A tryptophan sits in the last helix of our target, a bacterial sensory transduction regulator from Megamonas, and several side chains of a 64-residue helical minibinder gather around its broad ring. From there the site runs across a methionine and a pair of phenylalanines to a strand with exposed backbone.

The target sequence: MNLKADSFKQYLAEKGITYFRVEEIKNEIVEDNNAQTNNNNGRVTFHTYVKVFGQKLPAVVVIDDSIYTVVRVQVIPDVSFIKNKDEFVRCVNEMNITYKAIKYYLGMDDALYLDMYIPGSKNELDGDLVIELLSAINSHLEQEYPNWMKLLWS

The starting binder: SIDYDNLTPEELEELFEEVRKEVAKAIGPEKAEHFINMLRQYKELGTKVRAILELAAYVISMNQ

Here is the predicted structure of the unmutated complex.
């Protein structure tokens, strides 16, 4: 059972919020002679979008049994075509220097992601905070998405 | 006037091909293909066609 996810589901119901699609990933336990190997698949993902520059960008709230909850947005779905990858990575690094509360990174799928982490209890999640962080990410991207578009397509 | 909210799948593909051709004039055919793939993903998530066209116009205008 994931108590943070149950807390957030209850919060969404109480607020009448319906724009999340919920996906549950069950725990997997691989037993061996002296240890129980656990892939932490008690994770629940709450899928939505943020609207930036008129575009709907995929967003997800990732909730598991840890003290961390992640709010993630896929800013750019594919940067595999960029010829000067070193310059692009430098731009990513400069964004992370400028904005201390967020983490931009290139995923293994060649997408550009933006994460915010919420440390807290394993038992409950502040739903108002999650919604406020999604709004803060939206405001940040309204400011920076044009710059990402210039970097990619100029 | 075109009703962008009620395009058939065929009309939508024709629109994307027209957008690709115009964007390719500004950024080249290789980048235009990647740009159109991004717009298709946005459309799949429910982005309005007018918003897609506005982003395309923005990209074209920054390369003038």

All structures here are computed, as is every verdict on whether binding rises, falls or holds; nothing is measured. Each mutant is built from the best design so far, called the reference, and compared with it.

## K31L

Following K31L, how does the binder compare with the reference? It is predicted to bind far worse. Lys31, in the binder's second helix, rests against target Phe81 and hydrogen-bonds to the backbone of target Leu152 and Ser154. Leucine's side chain cannot make those bonds, a plausible cause, though the mutant has no reliable docked structure to inspect. Lys31 stays.

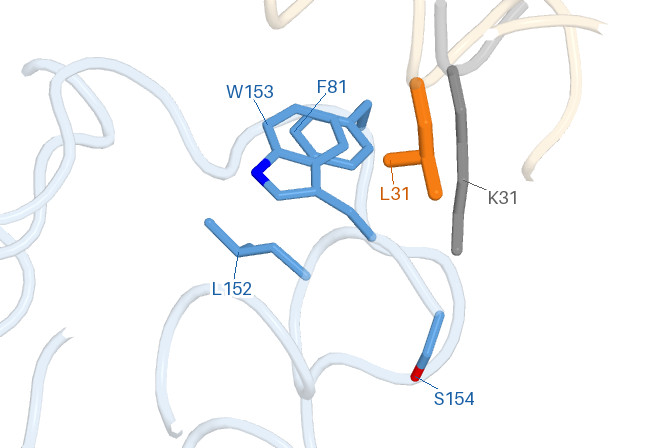
K31L overlaid on the earlier pose, with the old side chain gray, the new one orange, and target Phe81, Leu152, Trp153 and Ser154 blue. Each close-up shows one of several predicted models, with close polar atoms joined by dashes; the discussion ignores those that don't recur across predictions.

## L45Q

Say we put L45Q into the binder: gain, loss or no real change? A predicted gain. Leu45, at the end of the second helix, touches target Lys56 and Pro58. Glutamine keeps the Pro58 contact, reaches target Tyr49 and hydrogen-bonds to the Lys56 backbone. An amide seems to suit this exposed strand better than a purely greasy side chain. This mutant becomes the reference.

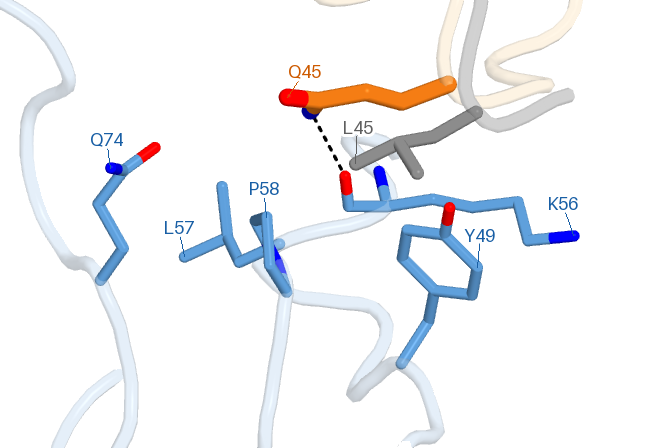
L45Q beside target Tyr49, Lys56, Leu57, Pro58 and Gln74.

## H34W and T47Y

Would you call H34W with T47Y a gain, a loss or neutral? A large computed loss. Binder His34 lies against target Phe81 and Trp153, while Thr47, in a binder loop, touches target Gln55 and bonds to the Lys56 backbone. The mutant finds no convincing placement. Bigger rings may crowd either spot, but we cannot tell which substitution is responsible.

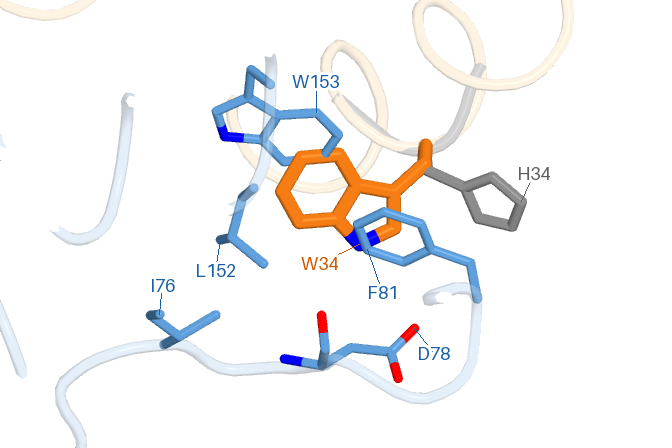
H34W overlaid on the earlier pose, near target Asp78, Phe81 and Trp153.

## I27F and K31R

Do I27F and K31R together weaken the interaction? Yes, the predicted weakening is large. In the binder's first helix, Phe27 touches target Trp153 as isoleucine did. Binder Arg31 meets target Phe81 and Trp153 and keeps the Leu152 backbone bond, but loses the Ser154 bond and comes close to the positive charge of target Lys83.

Despite some new contacts elsewhere, binder His34, Met38 and Asn63 all lose interactions with that tryptophan. Crowding and charge repulsion could both contribute.

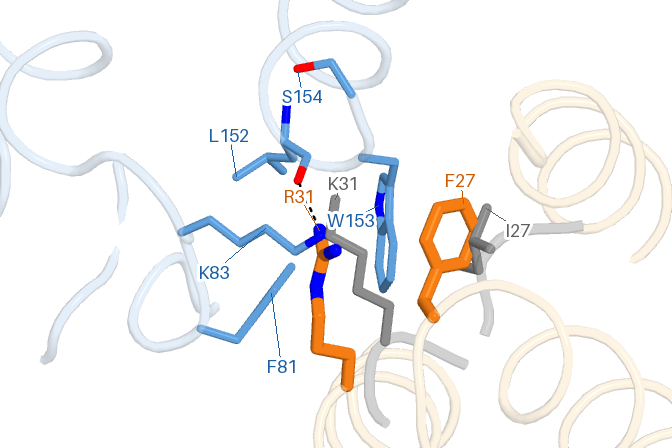
I27F and K31R with target Phe81, Lys83, Leu152, Trp153 and Ser154.

## V59L

Is V59L better, worse or the same as the reference? Far worse, by prediction. Val59, in the binder's third helix, presses against target Trp153, and so does leucine. Elsewhere, binder Lys31 loses its bond to target Leu152, and binder Tyr58 leaves target Pro146. One extra carbon may nudge the helices apart, though these modest changes hardly explain so large a drop.

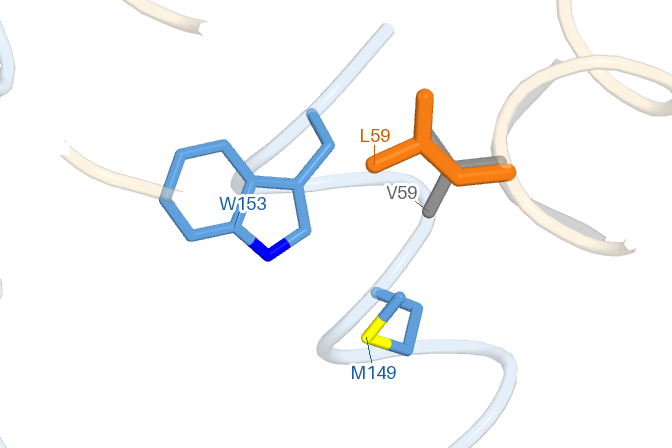
V59L next to target Met149 and Trp153.

## M62I

With M62I, how does binding compare with the reference? It is predicted to improve. Met62, near the binder's C-terminus, touches target Met149, Lys150 and Trp153, whereas isoleucine touches only Lys150. However, binder Tyr58, one turn away, gains contact with target Met149 and a hydrogen bond to the Pro146 backbone. Perhaps the shorter side chain lets its neighbour settle in. M62I joins L45Q in the reference.

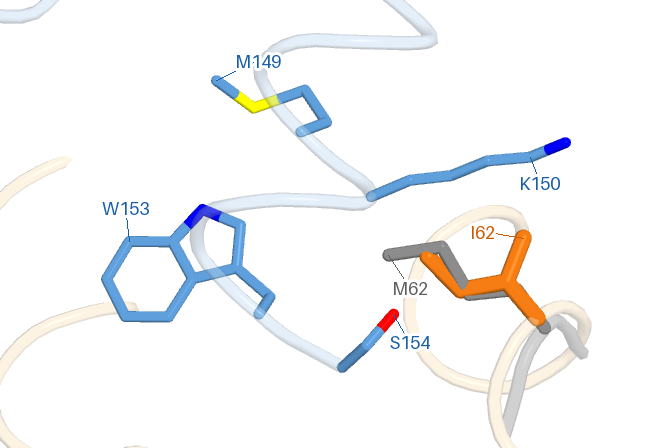
M62I beside target Met149, Lys150, Trp153 and Ser154.

## Y58R and N63E

Suppose we introduce Y58R and N63E: gain, loss or little change? A heavy predicted loss. Binder Tyr58 spreads over target Phe53, Pro146, Met149 and Lys150, and binder Asn63 bonds to the target Trp153 backbone. No dependable complex emerges for the mutant. Arginine is a poor substitute for an aromatic ring, and glutamate cannot donate a hydrogen bond as asparagine can, so either could be at fault.

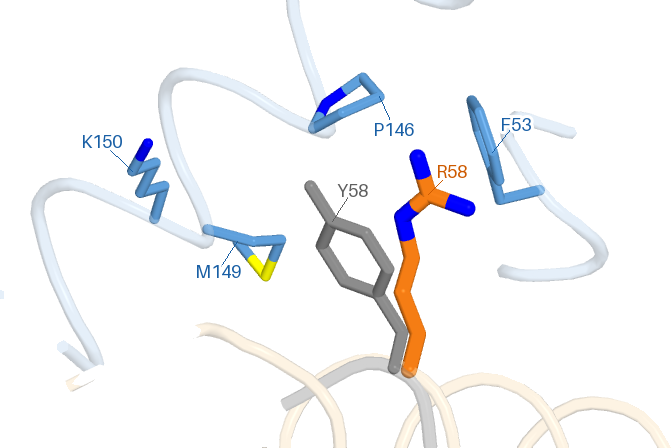
Y58R with target Phe53, Pro146, Met149 and Lys150.

## H34I

Does H34I count as a gain, a loss or neutral? A computed loss. Isoleucine touches target Phe81 and Trp153 from the second helix, just as histidine does, and the one contact that disappears is between binder Met38 and target Met149. A flat ring of modest size may fit these aromatics better than a branched chain, but the contacts leave the cause open.

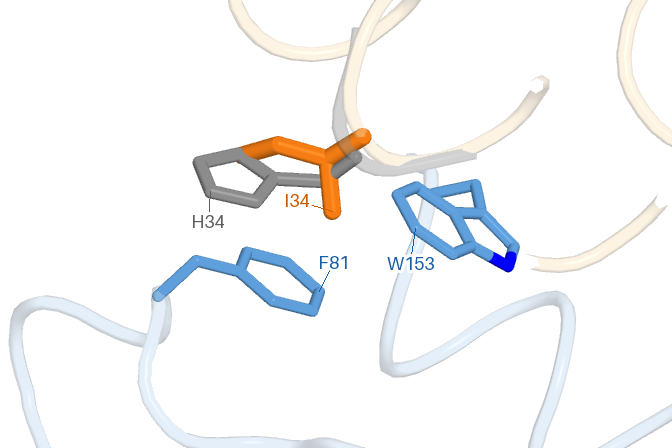
H34I against target Phe81 and Trp153.

## I52S

Does I52S weaken the interaction? No, modelled binding is essentially unaffected. Position 52, in the binder's third helix, only grazes target Gln55 with either side chain, so there is probably little to lose. Binder Tyr42 picks up a bond to the target Val75 backbone without evident benefit, and the reference keeps Ile52.

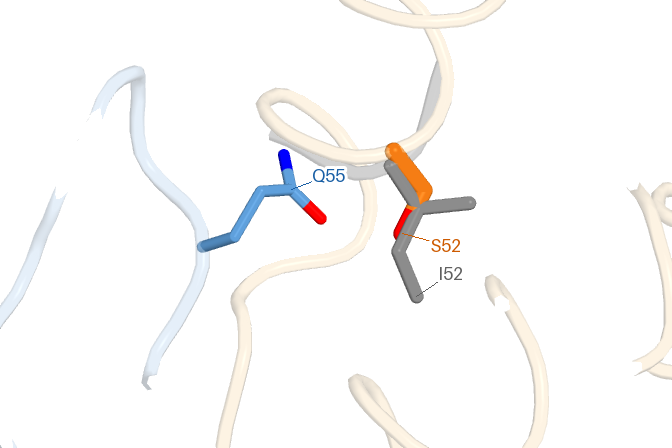
I52S near target Gln55.

## L55D

Is the L55D mutant better, worse or the same at binding? It is predicted to be far worse. Leu55, in the binder's third helix, nestles among target Phe53, Gln55 and Met149. With aspartate, the binder has no trustworthy position on the target. Burying a charge in this largely nonpolar patch would mean stripping away its water for little return, which is the likely problem.

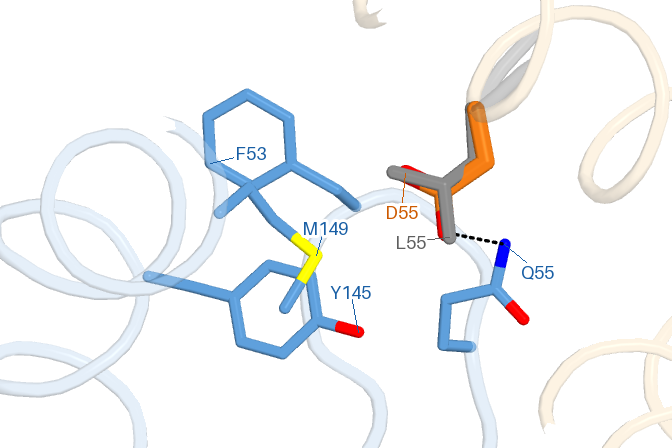
L55D among target Phe53, Gln55, Tyr145 and Met149.

## E22A and E44K

After E22A and E44K, how does the binder measure up? It is predicted to bind better than the reference. Neither position, in the first and second helices respectively, makes lasting contact with the target before or after, so contacts do not explain the gain. The pair makes the binder less negative, which might help at long range or within its own fold. Both are carried forward, their separate contributions unknown.

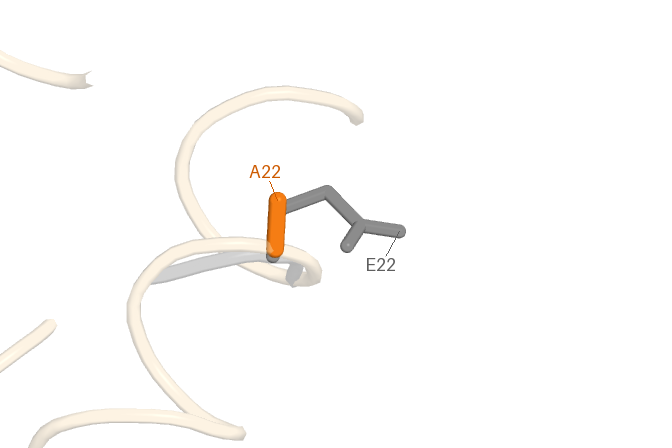
E22A, with no target residue close enough to draw.

## K31L and Q45N

Say we combine K31L with Q45N: gain, loss or no real change? A large predicted loss. Binder Leu31 touches target Trp153 in place of lysine's bond to the Ser154 backbone. Binder Asn45, one carbon shorter than glutamine, has no steady hold on target Tyr49, Lys56 or Pro58. The binder docks differently, perhaps because it gives up backbone bonds at both ends of the site. K31L was already damaging alone, so the cost of Q45N is unclear.

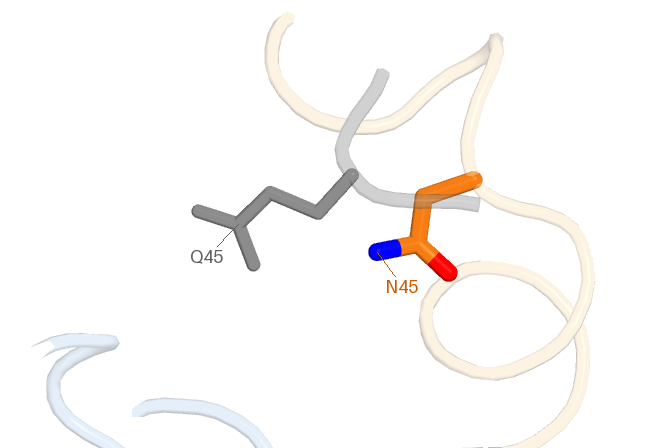
Q45N with the old binder overlaid on the new pose and no target residue near enough to show.

## I27A

Should I27A be called a gain, a loss or neutral? Neutral, as computed. Binder Ile27 leans on target Trp153, which alanine scarcely reaches. Meanwhile binder Lys31 gains contact with that ring, and binder Ile62 and Asn63 with target Ser154, possibly making up the difference. Bulk at position 27 appears dispensable, but with no improvement the reference keeps isoleucine.

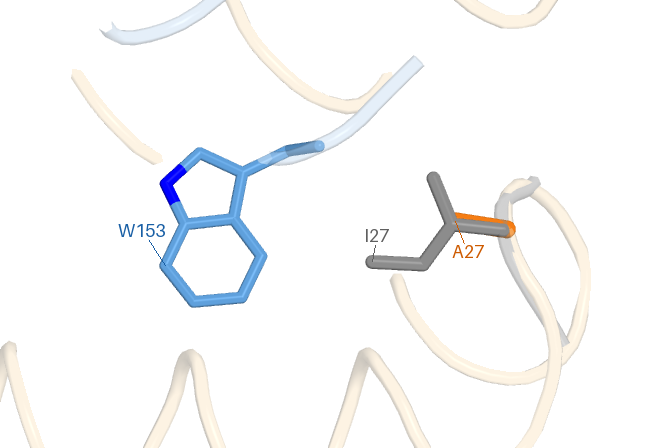
I27A beside target Trp153.

## T47D

Does T47D loosen the binder's grip? Yes, predicted binding falls sharply. Threonine in the binder loop touches target Gln55 and bonds to the Lys56 backbone, while aspartate makes no stable contact. The binder shifts, pulling its Tyr42 off target Pro77 and Tyr145, and its Gln45 off target Tyr49. Threonine's hydroxyl can donate a hydrogen bond and a carboxylate cannot, which may be what matters against this strand.

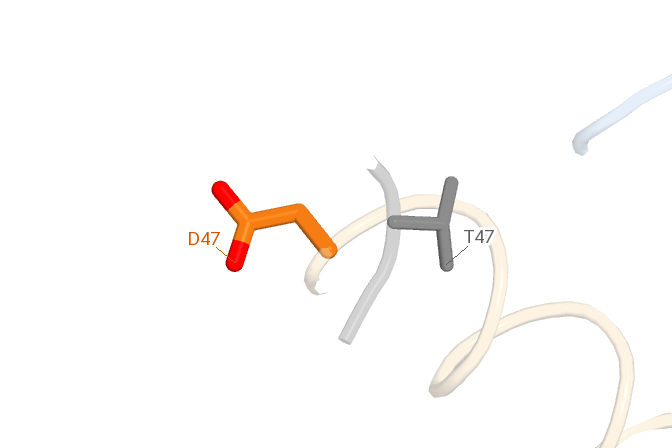
T47D with the old binder overlaid on the new pose and no target residue within drawing range.

## Y42W and Q45F

Is the mutant carrying Y42W and Q45F better, worse or the same? Worse, in the prediction. Binder Trp42 retains tyrosine's contacts with target Gln55, Leu57 and Pro77, but loses both packing and a hydrogen bond with Tyr145. Binder Phe45 covers target Tyr49, Lys56, Leu57 and Pro58, yet cannot form glutamine's backbone bond. Binder Tyr58 also loses its bond to target Pro146. Added aromatic surface apparently fails to repay these losses, though neither substitution can be singled out.

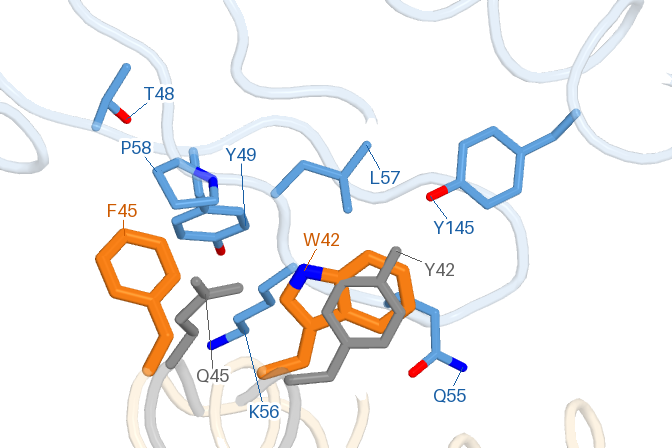
Y42W and Q45F with target Tyr49, Gln55, Lys56, Leu57, Pro58 and Tyr145.

## M38I and L55F

Following M38I and L55F, how does the binder compare with the reference? It is expected to bind far worse. Binder Met38 spans target Pro77, Met149 and Trp153, but isoleucine meets only Asp78. Binder Phe55 leaves leucine's target partners Phe53 and Gln55, keeps Met149, and reaches Ile76, Pro77 and Trp153, roughly the methionine's former ground. Binder Lys31, His34 and Tyr42 each lose a contact too, suggesting that repacking the centre disturbs its surroundings.

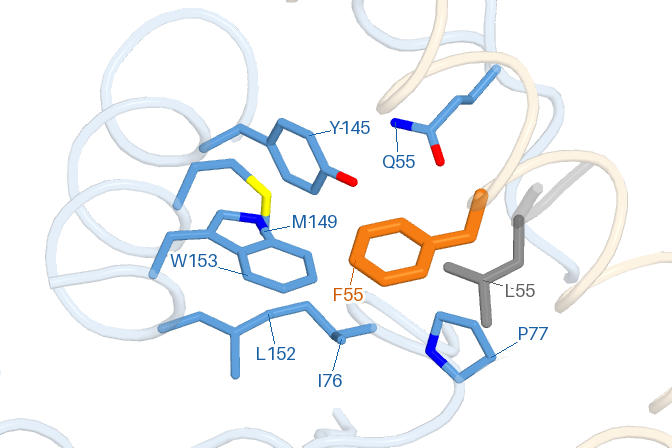
L55F with the old binder overlaid on the new pose, near target Ile76, Pro77, Met149 and Trp153.

## Q45E

What if we make Q45E: gain, loss or much the same? A large computed loss. Glutamate is nearly glutamine's shape, yet it keeps neither the contacts with target Tyr49 and Pro58 nor the Lys56 backbone bond. Binder Tyr42 and Tyr58 lose interactions as well. Since leucine was tolerated here without that bond, the negative charge is probably a problem beyond the missing hydrogen-bond donor.

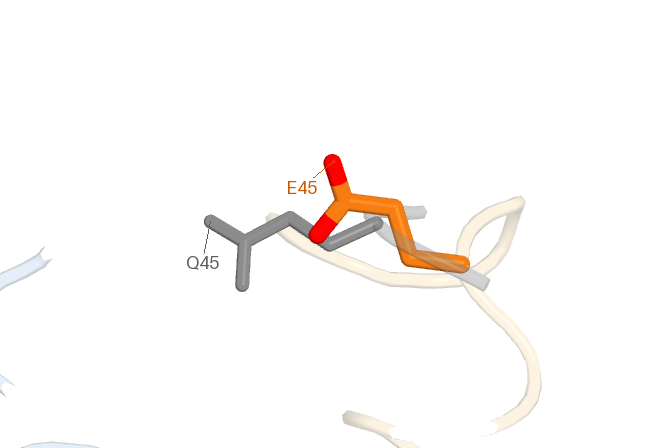
Q45E with the old binder overlaid on the new pose and no target residue close enough to appear.

## Y42T

Where does Y42T belong: gain, loss or neutral? It is predicted to be neutral. Tyr42, in the binder's second helix, touches target Gln55, Leu57, Pro77 and Tyr145, and hydrogen-bonds to the last. Threonine exchanges all this for a hydrogen bond to target Gln55. Either the new bond compensates, or the ring contributes less than its many neighbours suggest. The reference retains Tyr42.

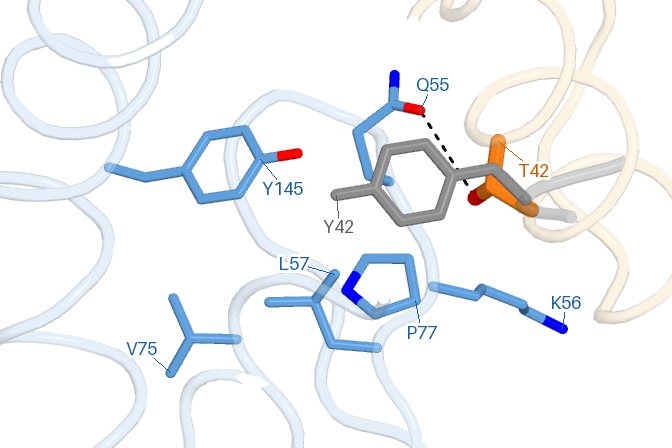
Y42T among target Gln55, Leu57, Val75, Pro77 and Tyr145.

## T47E and V59W

Do T47E and V59W weaken the interaction? Yes, severely, according to the prediction. The mutant has no credible bound arrangement. It replaces binder Thr47, which holds the target Lys56 backbone, with an acid, and binder Val59, which abuts target Trp153, with a much larger residue. These echo T47D and V59L, each harmful alone, so either substitution might be enough.

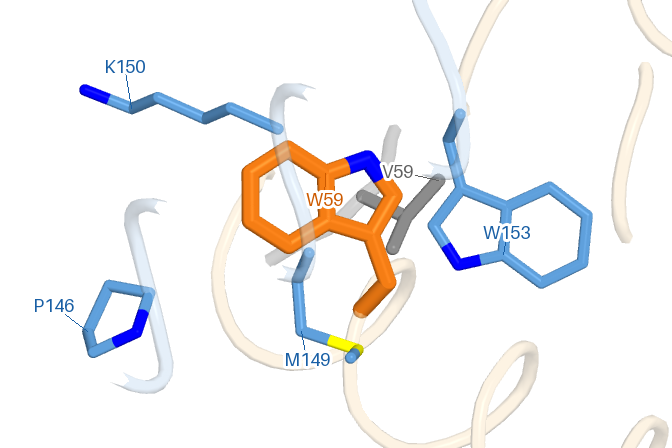
V59W near target Pro146, Met149, Lys150 and Trp153.

## What this target wants

The best design carries E22A, E44K, L45Q and M62I. It is predicted to bind far better than the starting binder, with a confidently modelled interface that includes a salt bridge from binder Glu30 to target Lys83.

Its sequence: SIDYDNLTPEELEELFEEVRKAVAKAIGPEKAEHFINMLRQYKKQGTKVRAILELAAYVISINQ

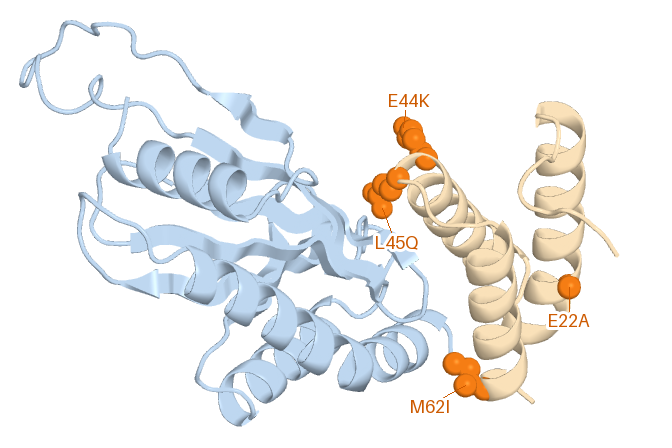
The final complex, with the target pale blue, the binder pale orange and the side chains changed from the start as orange spheres.

The predictions favor a closely fitted nonpolar centre over target Phe53, Met149 and Trp153. The binder supplies it with a flexible methionine at 38, leucine at 55, an aromatic ring at 58 and a small valine at 59, while its His34 and Phe35 flank the tryptophan. At binder position 62, compact isoleucine is preferred to methionine.

At both ends of the site, they favor side chains that hydrogen-bond to the target's backbone: binder Lys31 at the target's C-terminus, where binder Asn63 also bonds, and uncharged binder Gln45 and Thr47 at target Lys56. Binder positions 27, 42 and 52 each tolerate a smaller residue, and a less negative surface away from the interface may help.

They argue against acids at binder positions 45, 47 and 55, leucine at 31, isoleucine at 34 and extra bulk at 59. Every mutant that adds or enlarges an aromatic side chain also fares worse, although each carries a second substitution that may share the blame.